The starting design is a nanobody modelled against subunit IIB of a PTS galactitol transporter from Bacillota. It sits with CDR2, CDR3 and part of its framework laid across the target's helices and loops. All structures and effects described here are computed predictions, untested by experiment.

Target sequence: MKRIMIICGAGHATSTVVRTKVESWLKKEGLTNEVEVMQSSISAQTKDIAEGKYDIVISTTQVPESIKDKVIMGLGLLTGFGTEQVFAQVKERLGK

Starting nanobody, numbered sequentially along its chain: QLQLVESGGGLVQPGGSLRLSCEASGFTFIDYHLGWYRQAPGKQRELVAFIDDEGATHYADSVKGRFTISRDNAKNTVYLQMNSLRPEDTAIYYCAALYIEGVHVYHYWGKGTPVTVSS

Folding the sequences together gives this model.
């Protein structure tokens, strides 16, 4: 079971939209039984992300430099620009 | 009617600066997420900078450290301060406003302001 963490700043509205689109994409790809999707704040998760606790991390906000290499910037799912690139990165990290 | 009007574009030399403004009317500005996008000839439109309704910002890697997005809720205006401009920053710059209702995102676009960086 792979774990996708979706993180946001203080508000959750943008990450909720992103989560919904990720879940819809997983269903379309037939991956819902292989992946668990979670949602939290960057302040609560920075340490666990740095320790490699999650298989995939998608952020709707800027992240500390210390974890930048572990995070997919997912704002494209909110804005509609770069959506395919976000999902291509997710698919690569899932080994699909 | 919802309107976004960009201004401040023009011709500038490499290394120069410009400040783009986008004045909004016809909606409750503080409830919207704002962004600047650009489209160079023959390329797809791309996100440059984004500022949410709480003031959190995001930048494309190509402009990080050079560009600053800000919003003035009292003036219903979003700004893009562009410093250390390069020829590859040449594009039409678009202001956009996003409204989130539940899981739906509504997009509103300005007409664009051209920026040319050339010696």
């Amino acid at each position: 079971m792979k774990r996708i963490m979706i993180i946001c700043g203080a508000g959750h509205a943008t990450s909720t939209v992103v989560r919904t689109k990720v879940e819809s994409w997983l269903k379309k790809e037939g991956l819902t039984n292989e992946v668990e999707v979670m949602q939290s704040s960057i302040s609560a998760q920075t340490k666990d992300i740095a320790e490699g606790k999650y298989d995939i991390v998608i952020s709707t906000t800027q992240v500390p430099e210390s974890i930048k290499d572990k995070v997919i910037m997912g704002l494209g799912l909110l804005t509609g620009f770069g959506t395919e690139q976000v999902f291509a990165q997710v698919k690569e990290r899932l080994g699909k | 009617q919802l309107q976004l009007v960009e201004s401040g574009g023009g011709l500038v030399q490499p290394g120069g600066s410009l400040r783009l403004s986008c004045e909004a009317s016809g909606f409750t500005f503080i409830d919207y997420h704002l962004g600047w996008y650009r489209q160079a000839p023959g390329k797809q439109r791309e996100l440059v900078a984004f500022i949410d309704d709480e003031g959190a910002t995001h930048y494309a890697d190509s402009v990080k450290g050079r560009f600053t997005i800000s919003r003035d809720n009292a003036k219903n205006t979003v700004y893009l301060q562009m410093n250390s401009l390069r020829p590859e920053d040449t594009a039409i710059y678009y202001c956009a406003a996003l409204y989130i209702e539940g899981v739906h995102v509504y997009h509103y676009w300005g007409k664009g302001t051209p920026v040319t960086v050339s010696s």

At the centre, binder F50 and L98 together cover target L75, L78 and T79. Binder H58 hydrogen bonds to target Q62, while I100, V103 and V105 of CDR3 lie along the target helix from A13 to T20. Framework residues Y37, R45 and W109 gather around target F81. Each mutant is built from, and compared with, the current lead, initially this design.

Do the binder replacements L98I, V103P and V105A tend to improve or spoil binding?

Result: They are predicted to spoil it. In the current lead, L98 rests on target L78 and T79, V103 on target T20, and V105 on target V17. The mutant cannot be placed reliably, so its contacts are unknown. Proline restricts the backbone and alanine offers less surface, either of which might unsettle CDR3.

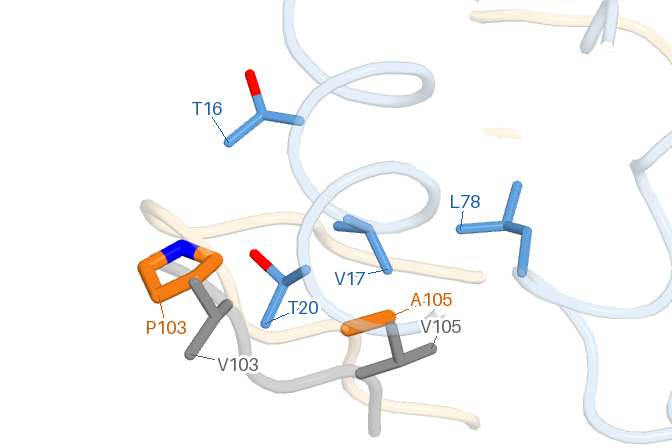
V103P and V105A near target V17 and T20, with old side chains gray, new ones orange and target residues blue. Here and below, any dashes link polar atoms that lie close in one sampled model; some don't hold up in repeat predictions, and the text doesn't count them.

Should the mutant with F50V and E54D be considered a gain-of-binding variant?

Result: No, predicted binding falls sharply, and no dependable complex emerges. Valine removes the ring that spans target L75, L78 and T79, and aspartate shortens the side chain that hydrogen bonds to the backbone of target G11. Uncovering the leucines is a plausible cost, though the two replacements cannot be separated.

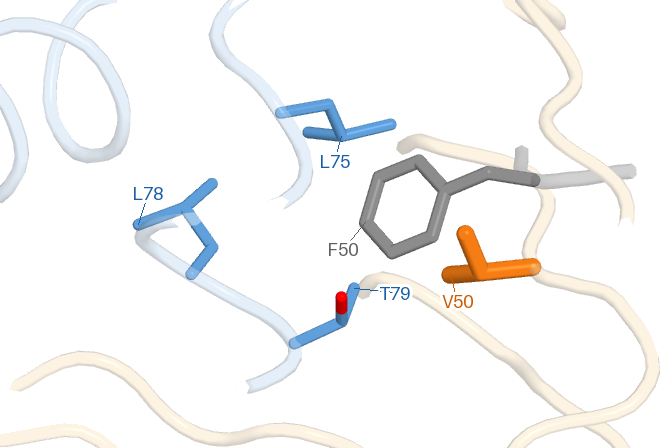
F50V beside target L75, L78 and T79.

Does the nanobody gain or lose affinity with A56D and H58V?

Result: It gains predicted affinity and becomes the current lead. Where A56 only grazes target T61, D56 hydrogen bonds to the backbone of target A10. V58 gives up histidine's hydrogen bond to target Q62, but keeps the packing against target Q62, M73 and L75 and adds T61. Elsewhere, V105 reaches target L78, F50 leaves target T79, and E54 loses its backbone bond. A compact nonpolar group beside a new polar anchor seems to outweigh the losses.

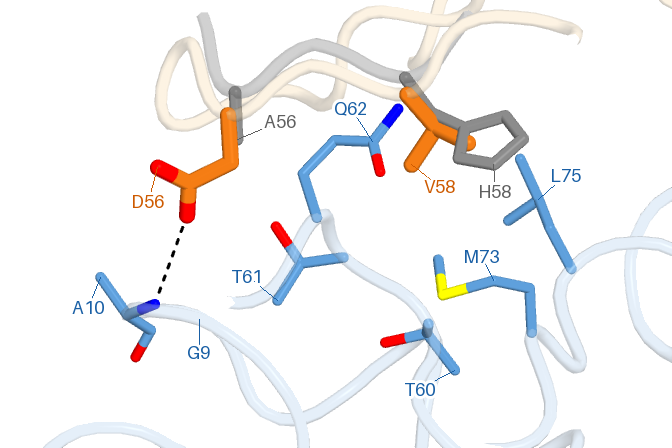
H58V and A56D among target A10, T61, Q62, M73 and L75.

Would F50L with D56S help or harm binding?

Result: The pair is expected to harm it greatly, and the model finds no convincing placement. Leucine is hydrophobic but lacks the flat face that F50 presents to target L75 and L78. Serine, shorter than aspartate and uncharged, may fail to hold the backbone of target A10.

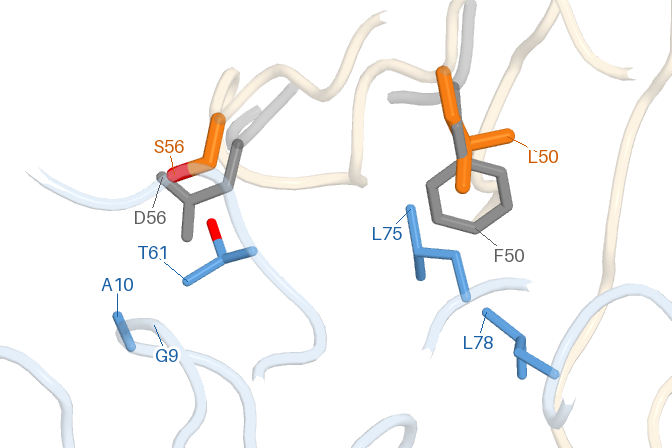
F50L and D56S near target A10, T61, L75 and L78.

Do V58N, V103A and H107F add up to a gain in binding?

Result: No, the computed loss is large. N58 hydrogen bonds to target Q62 and the backbone of T60, but drops valine's packing on target T61 and M73. A103 still meets target T20, F107 still meets target T79, and E54 recovers its bond to target G11. Polar groups must shed water to form such bonds, which may explain why they fail to repay the lost packing.

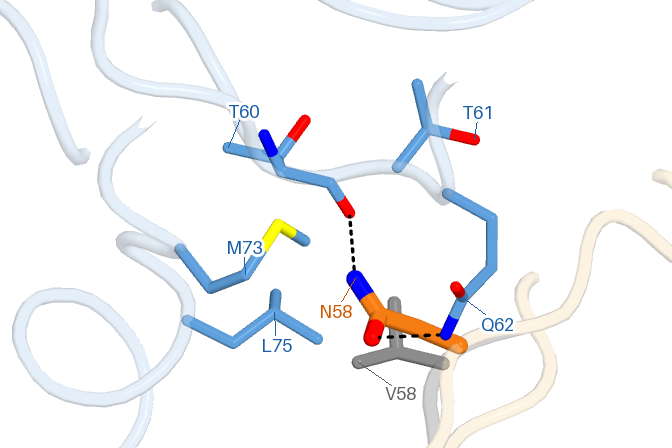
V58N among target T60, T61, Q62, M73 and L75.

Is affinity gained or lost with H33T and D56M?

Result: Much of the predicted affinity is lost, leaving no trustworthy bound structure. Binder H33 merely brushes target T14, whereas D56 bonds to the backbone of target A10. Methionine is a poor stand-in for a carboxylate as a hydrogen bond acceptor, although H33T may also contribute.

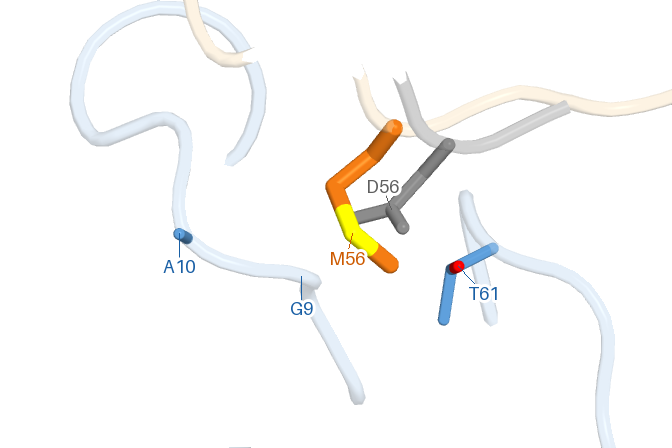
D56M beside target G9, A10 and T61.

Are F50I and V58I likely to improve binding or spoil it?

Result: They spoil it badly in the prediction, and the mutant's position is uncertain. One isoleucine replaces the ring over target L75 and L78; the other adds a carbon where valine already meets target T61, Q62, M73 and L75. Both sites stay hydrophobic, which suggests that shape matters too.

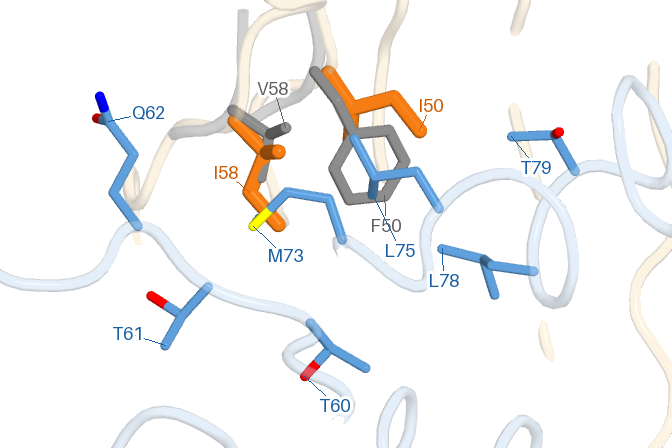
V58I and F50I near target T61, Q62, M73, L75 and L78.

Should we count F50W with V58Q as a gain in binding?

Result: No, modelled binding weakens. W50 keeps target L75 but trades L78 for T79. Q58 bonds to the backbone of target T60 while letting go of target M73 and L75. Binder H107 gains a backbone bond to target T79, but E54 and D56 lose target A10, and V105 loses target L78. The larger side chains may shift the binder off its hydrophobic footing.

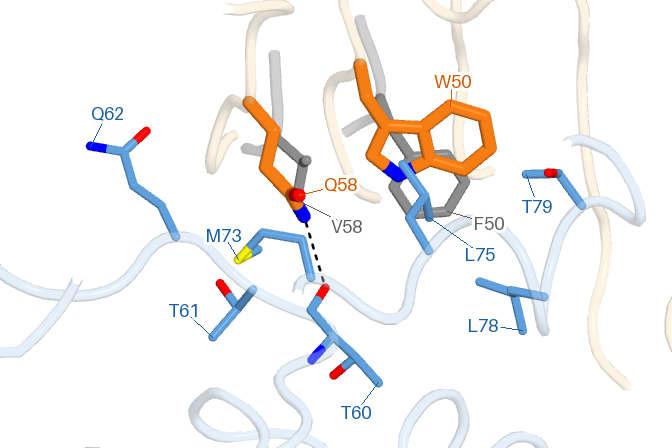
V58Q and F50W near target T60, Q62, L75, L78 and T79.

Does affinity rise or fall with E54W and Y59H?

Result: It is predicted to rise, making this mutant the current lead. E54 touches target A10, while W54 covers both A10 and G11, small residues that may let a ring lie close. H59 keeps tyrosine's hydrogen bond to target Q62, which comes from the binder's backbone. Binder D56 now touches target G9, D61 forms a salt bridge with target K68, and H107 exchanges packing on target T79 for a bond to its backbone. The benefit could lie in any of these adjustments.

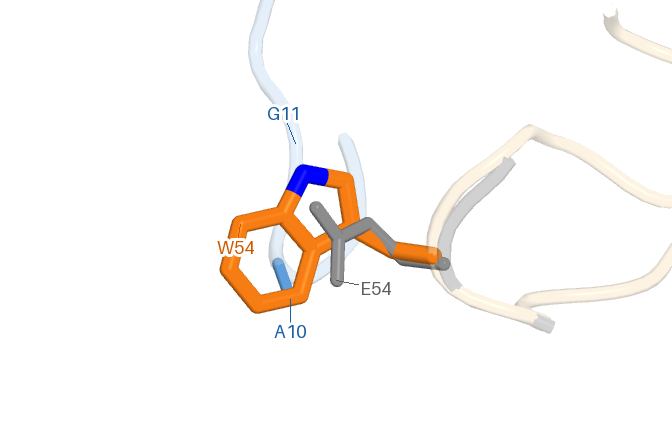
E54W beside target A10 and G11.

Do W54E, E101D and H107Q tend to strengthen or weaken binding?

Result: They strengthen predicted binding, and all three pass into the current lead. Restored to glutamate, position 54 has no lasting contact, and position 101 has none before or after. Q107 lies against target T79 in place of histidine's backbone bond. Binder D56 moves from target G9 and A10 to a hydrogen bond with target T61, F50 adds target T14, W109 adds target T79, and Y37 leaves target F81. The tryptophan at 54 thus appears dispensable here, and the gain may reflect a resettling of the interface.

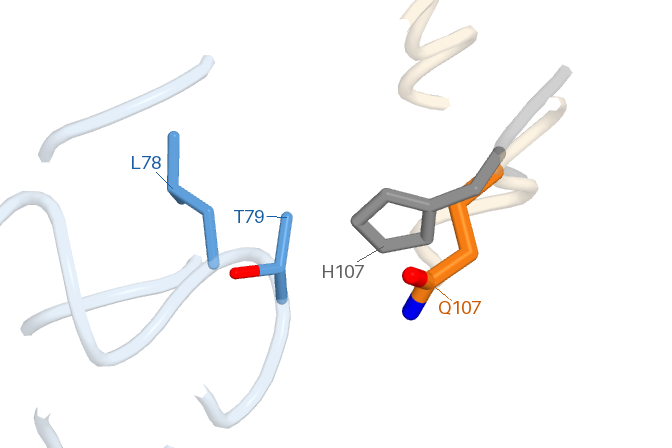
H107Q beside target L78 and T79.

Is the mutant carrying T57Q and V58L a gain-of-binding variant?

Result: No, it is expected to bind less well. Position 57 only skims target Q62 with either side chain. L58 keeps target T61 and L75 and reaches M73, but loses valine's contact with target Q62. Leucine branches farther from the backbone and may fit this loop less closely.

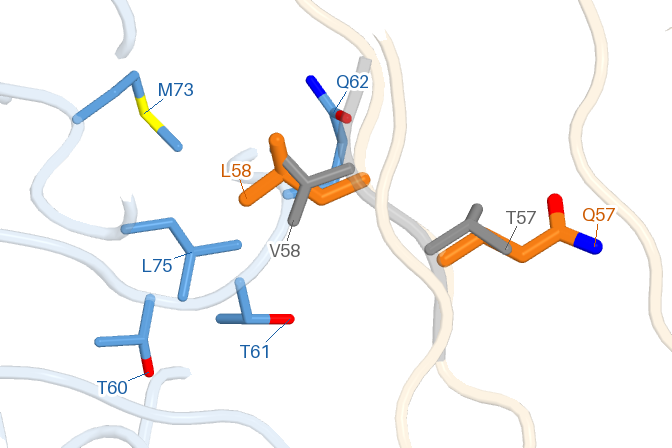
V58L and T57Q near target T61, Q62, M73 and L75.

Will H59N, V103L and Q107S raise or lower affinity?

Result: They lower computed affinity. N59 preserves the backbone bond to target Q62, and L103 meets target T20 as valine does. The visible difference is at 107, where serine no longer holds target T79. It is probably too short, though the other replacements may share the cost.

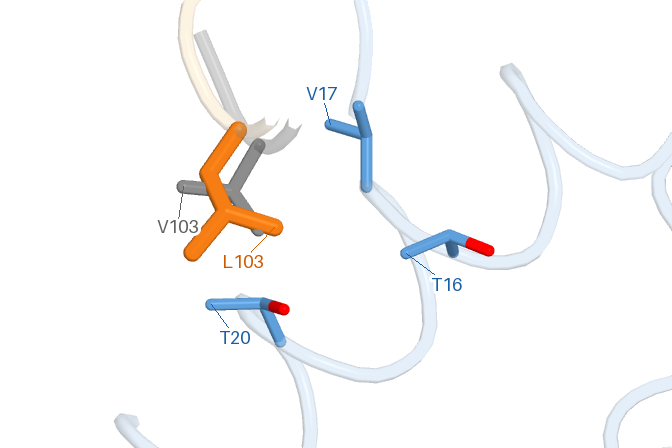
V103L beside target T16, V17 and T20.

Does binding improve or suffer with F50M, V58I and L98I?

Result: It suffers heavily in the model. M50 keeps target L75 and L78 but loses T14, I58 adds target M73, and I98 retains target L78 and T79. Binder H33 and Y37 gain hydrogen bonds to target T14 and T79 respectively, while D56 loses its bond to target T61 and I100 leaves target V17. This mixed exchange does not readily explain so large a drop.

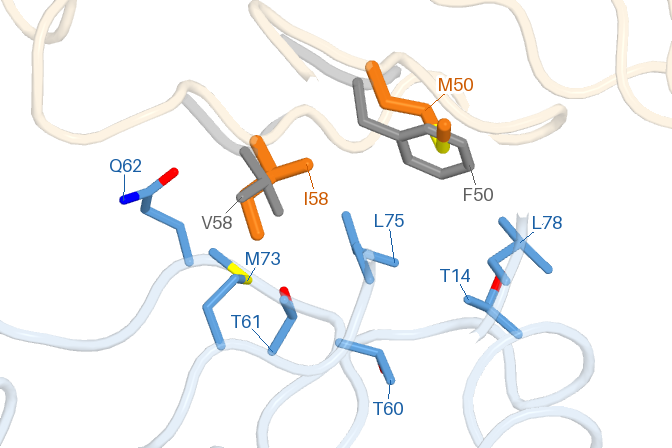
V58I and F50M near target T14, T61, M73, L75 and L78.

Should V103L with V105W be classed as a gain in binding?

Result: No, predicted binding is far weaker, with no reliable arrangement of the two proteins. The current lead's V103 and V105 rest on target T20 and V17. Larger side chains, especially tryptophan, might crowd that helix, but there are no new contacts to confirm it.

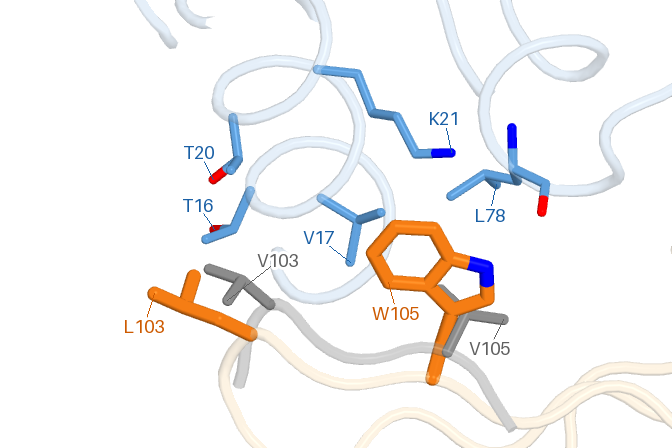
V105W and V103L near target V17, T20, K21 and L78.

Does the mutant with F29I, V58N and Q107H gain or lose affinity?

Result: It is predicted to lose a great deal. Position 29 makes no stable contact either way. N58 stays against target Q62 and L75 but loses T61, this time without hydrogen bonds in return. H107 keeps target T79 and adds a bond to the backbone of target L78, and H33 settles on target T14. An unpaired amide at 58 is a reasonable suspect, though F29I could disturb the nanobody itself.

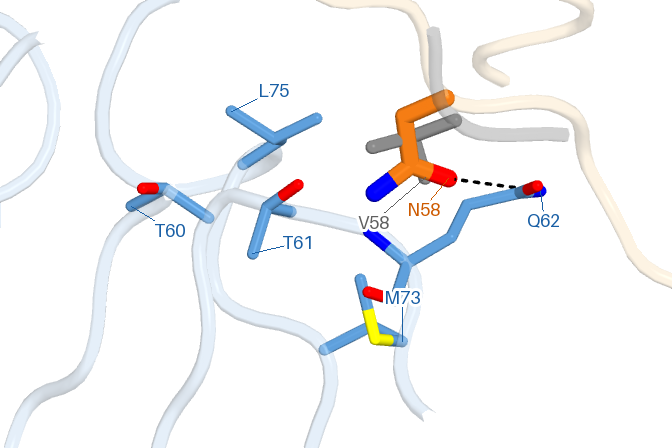
V58N beside target T61, Q62 and L75.

Would V103Q and V105A improve or spoil binding?

Result: They are expected to spoil it severely. Q103 still touches target T20 and A105 still touches target V17, yet F50 loses target T14, D56 its bond to target T61, and L98 its contact with target T79. E54 regains its bond to target G11. A polar side chain and a smaller one may support CDR3 less well, with effects that spread to the centre.

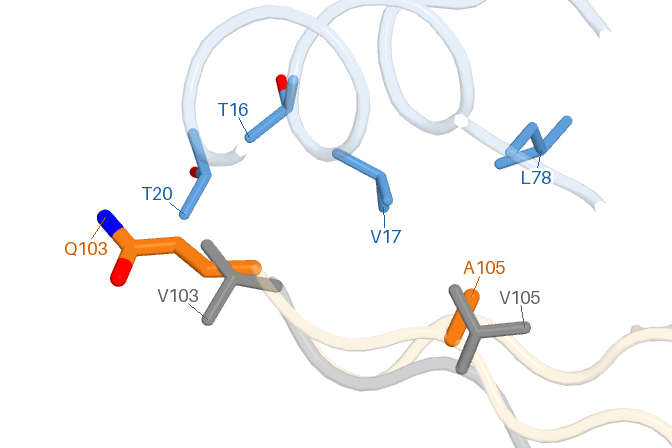
V103Q and V105A near target T16, V17 and T20.

Do F50L, V58T and V105I make a gain-of-binding variant?

Result: No, modelled binding drops steeply. L50 holds only target L75, giving up T14 and L78. T58, shaped like valine but bearing a hydroxyl, loses target T61, as does D56. I105 keeps target V17 and reaches L78, but binder L98 loses that same leucine. Thinner central packing is a likely cause.

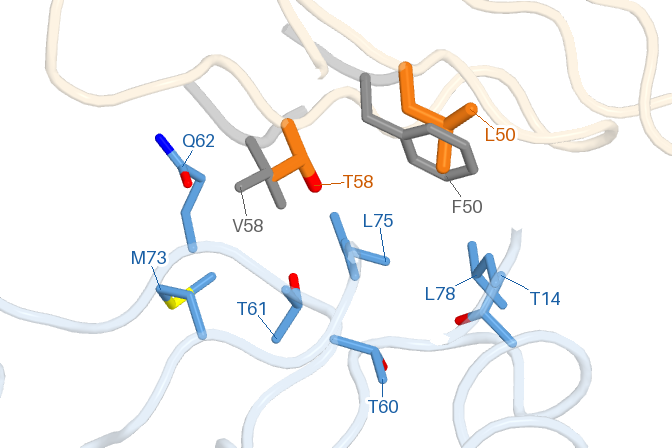
V58T and F50L near target T14, T61, Q62, L75 and L78.

The best design overall is therefore the mutant made with W54E, E101D and H107Q. It differs from the start by A56D, H58V, Y59H, E101D and H107Q, is predicted to bind far better, and has a confidently modelled interface.

Final sequence: QLQLVESGGGLVQPGGSLRLSCEASGFTFIDYHLGWYRQAPGKQRELVAFIDDEGDTVHADSVKGRFTISRDNAKNTVYLQMNSLRPEDTAIYYCAALYIDGVHVYQYWGKGTPVTVSS

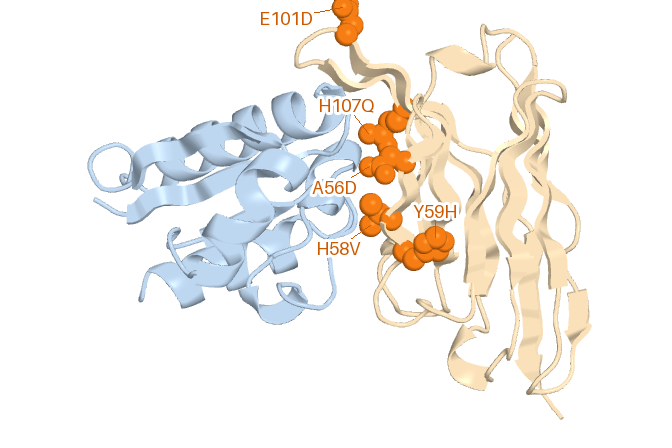
The final complex, with the target pale blue, the binder pale orange and side chains that differ from the start as orange spheres.

What, then, does this target want from a binder? Replacements always come in groups here, so preferences at single positions are inferences. The predictions favor a hydrophobic centre, with phenylalanine at binder position 50 over target T14, L75 and L78, and leucine at 98 over target L78 and T79. Beside it they favor valine at 58 against target T61, Q62 and L75, and aspartate at 56 as a hydrogen bond partner for target T61.

In CDR3, the favored design lays nonpolar I100, V103 and V105 along the target helix, and Q107 reaches target T79. Its framework supplies L47 against target L75, Y37, R45 and W109 around target T79 and F81, and salt bridges from D61 and K64 to target K68 and E65. Position 59 bonds through its backbone with every side chain tried.

The predictions argue against replacing F50, even with another hydrophobic residue, against larger or polar side chains at 58, against serine or methionine at 56, and against resizing the CDR3 valines. Extra hydrogen bonds bought at the expense of close packing are best avoided too.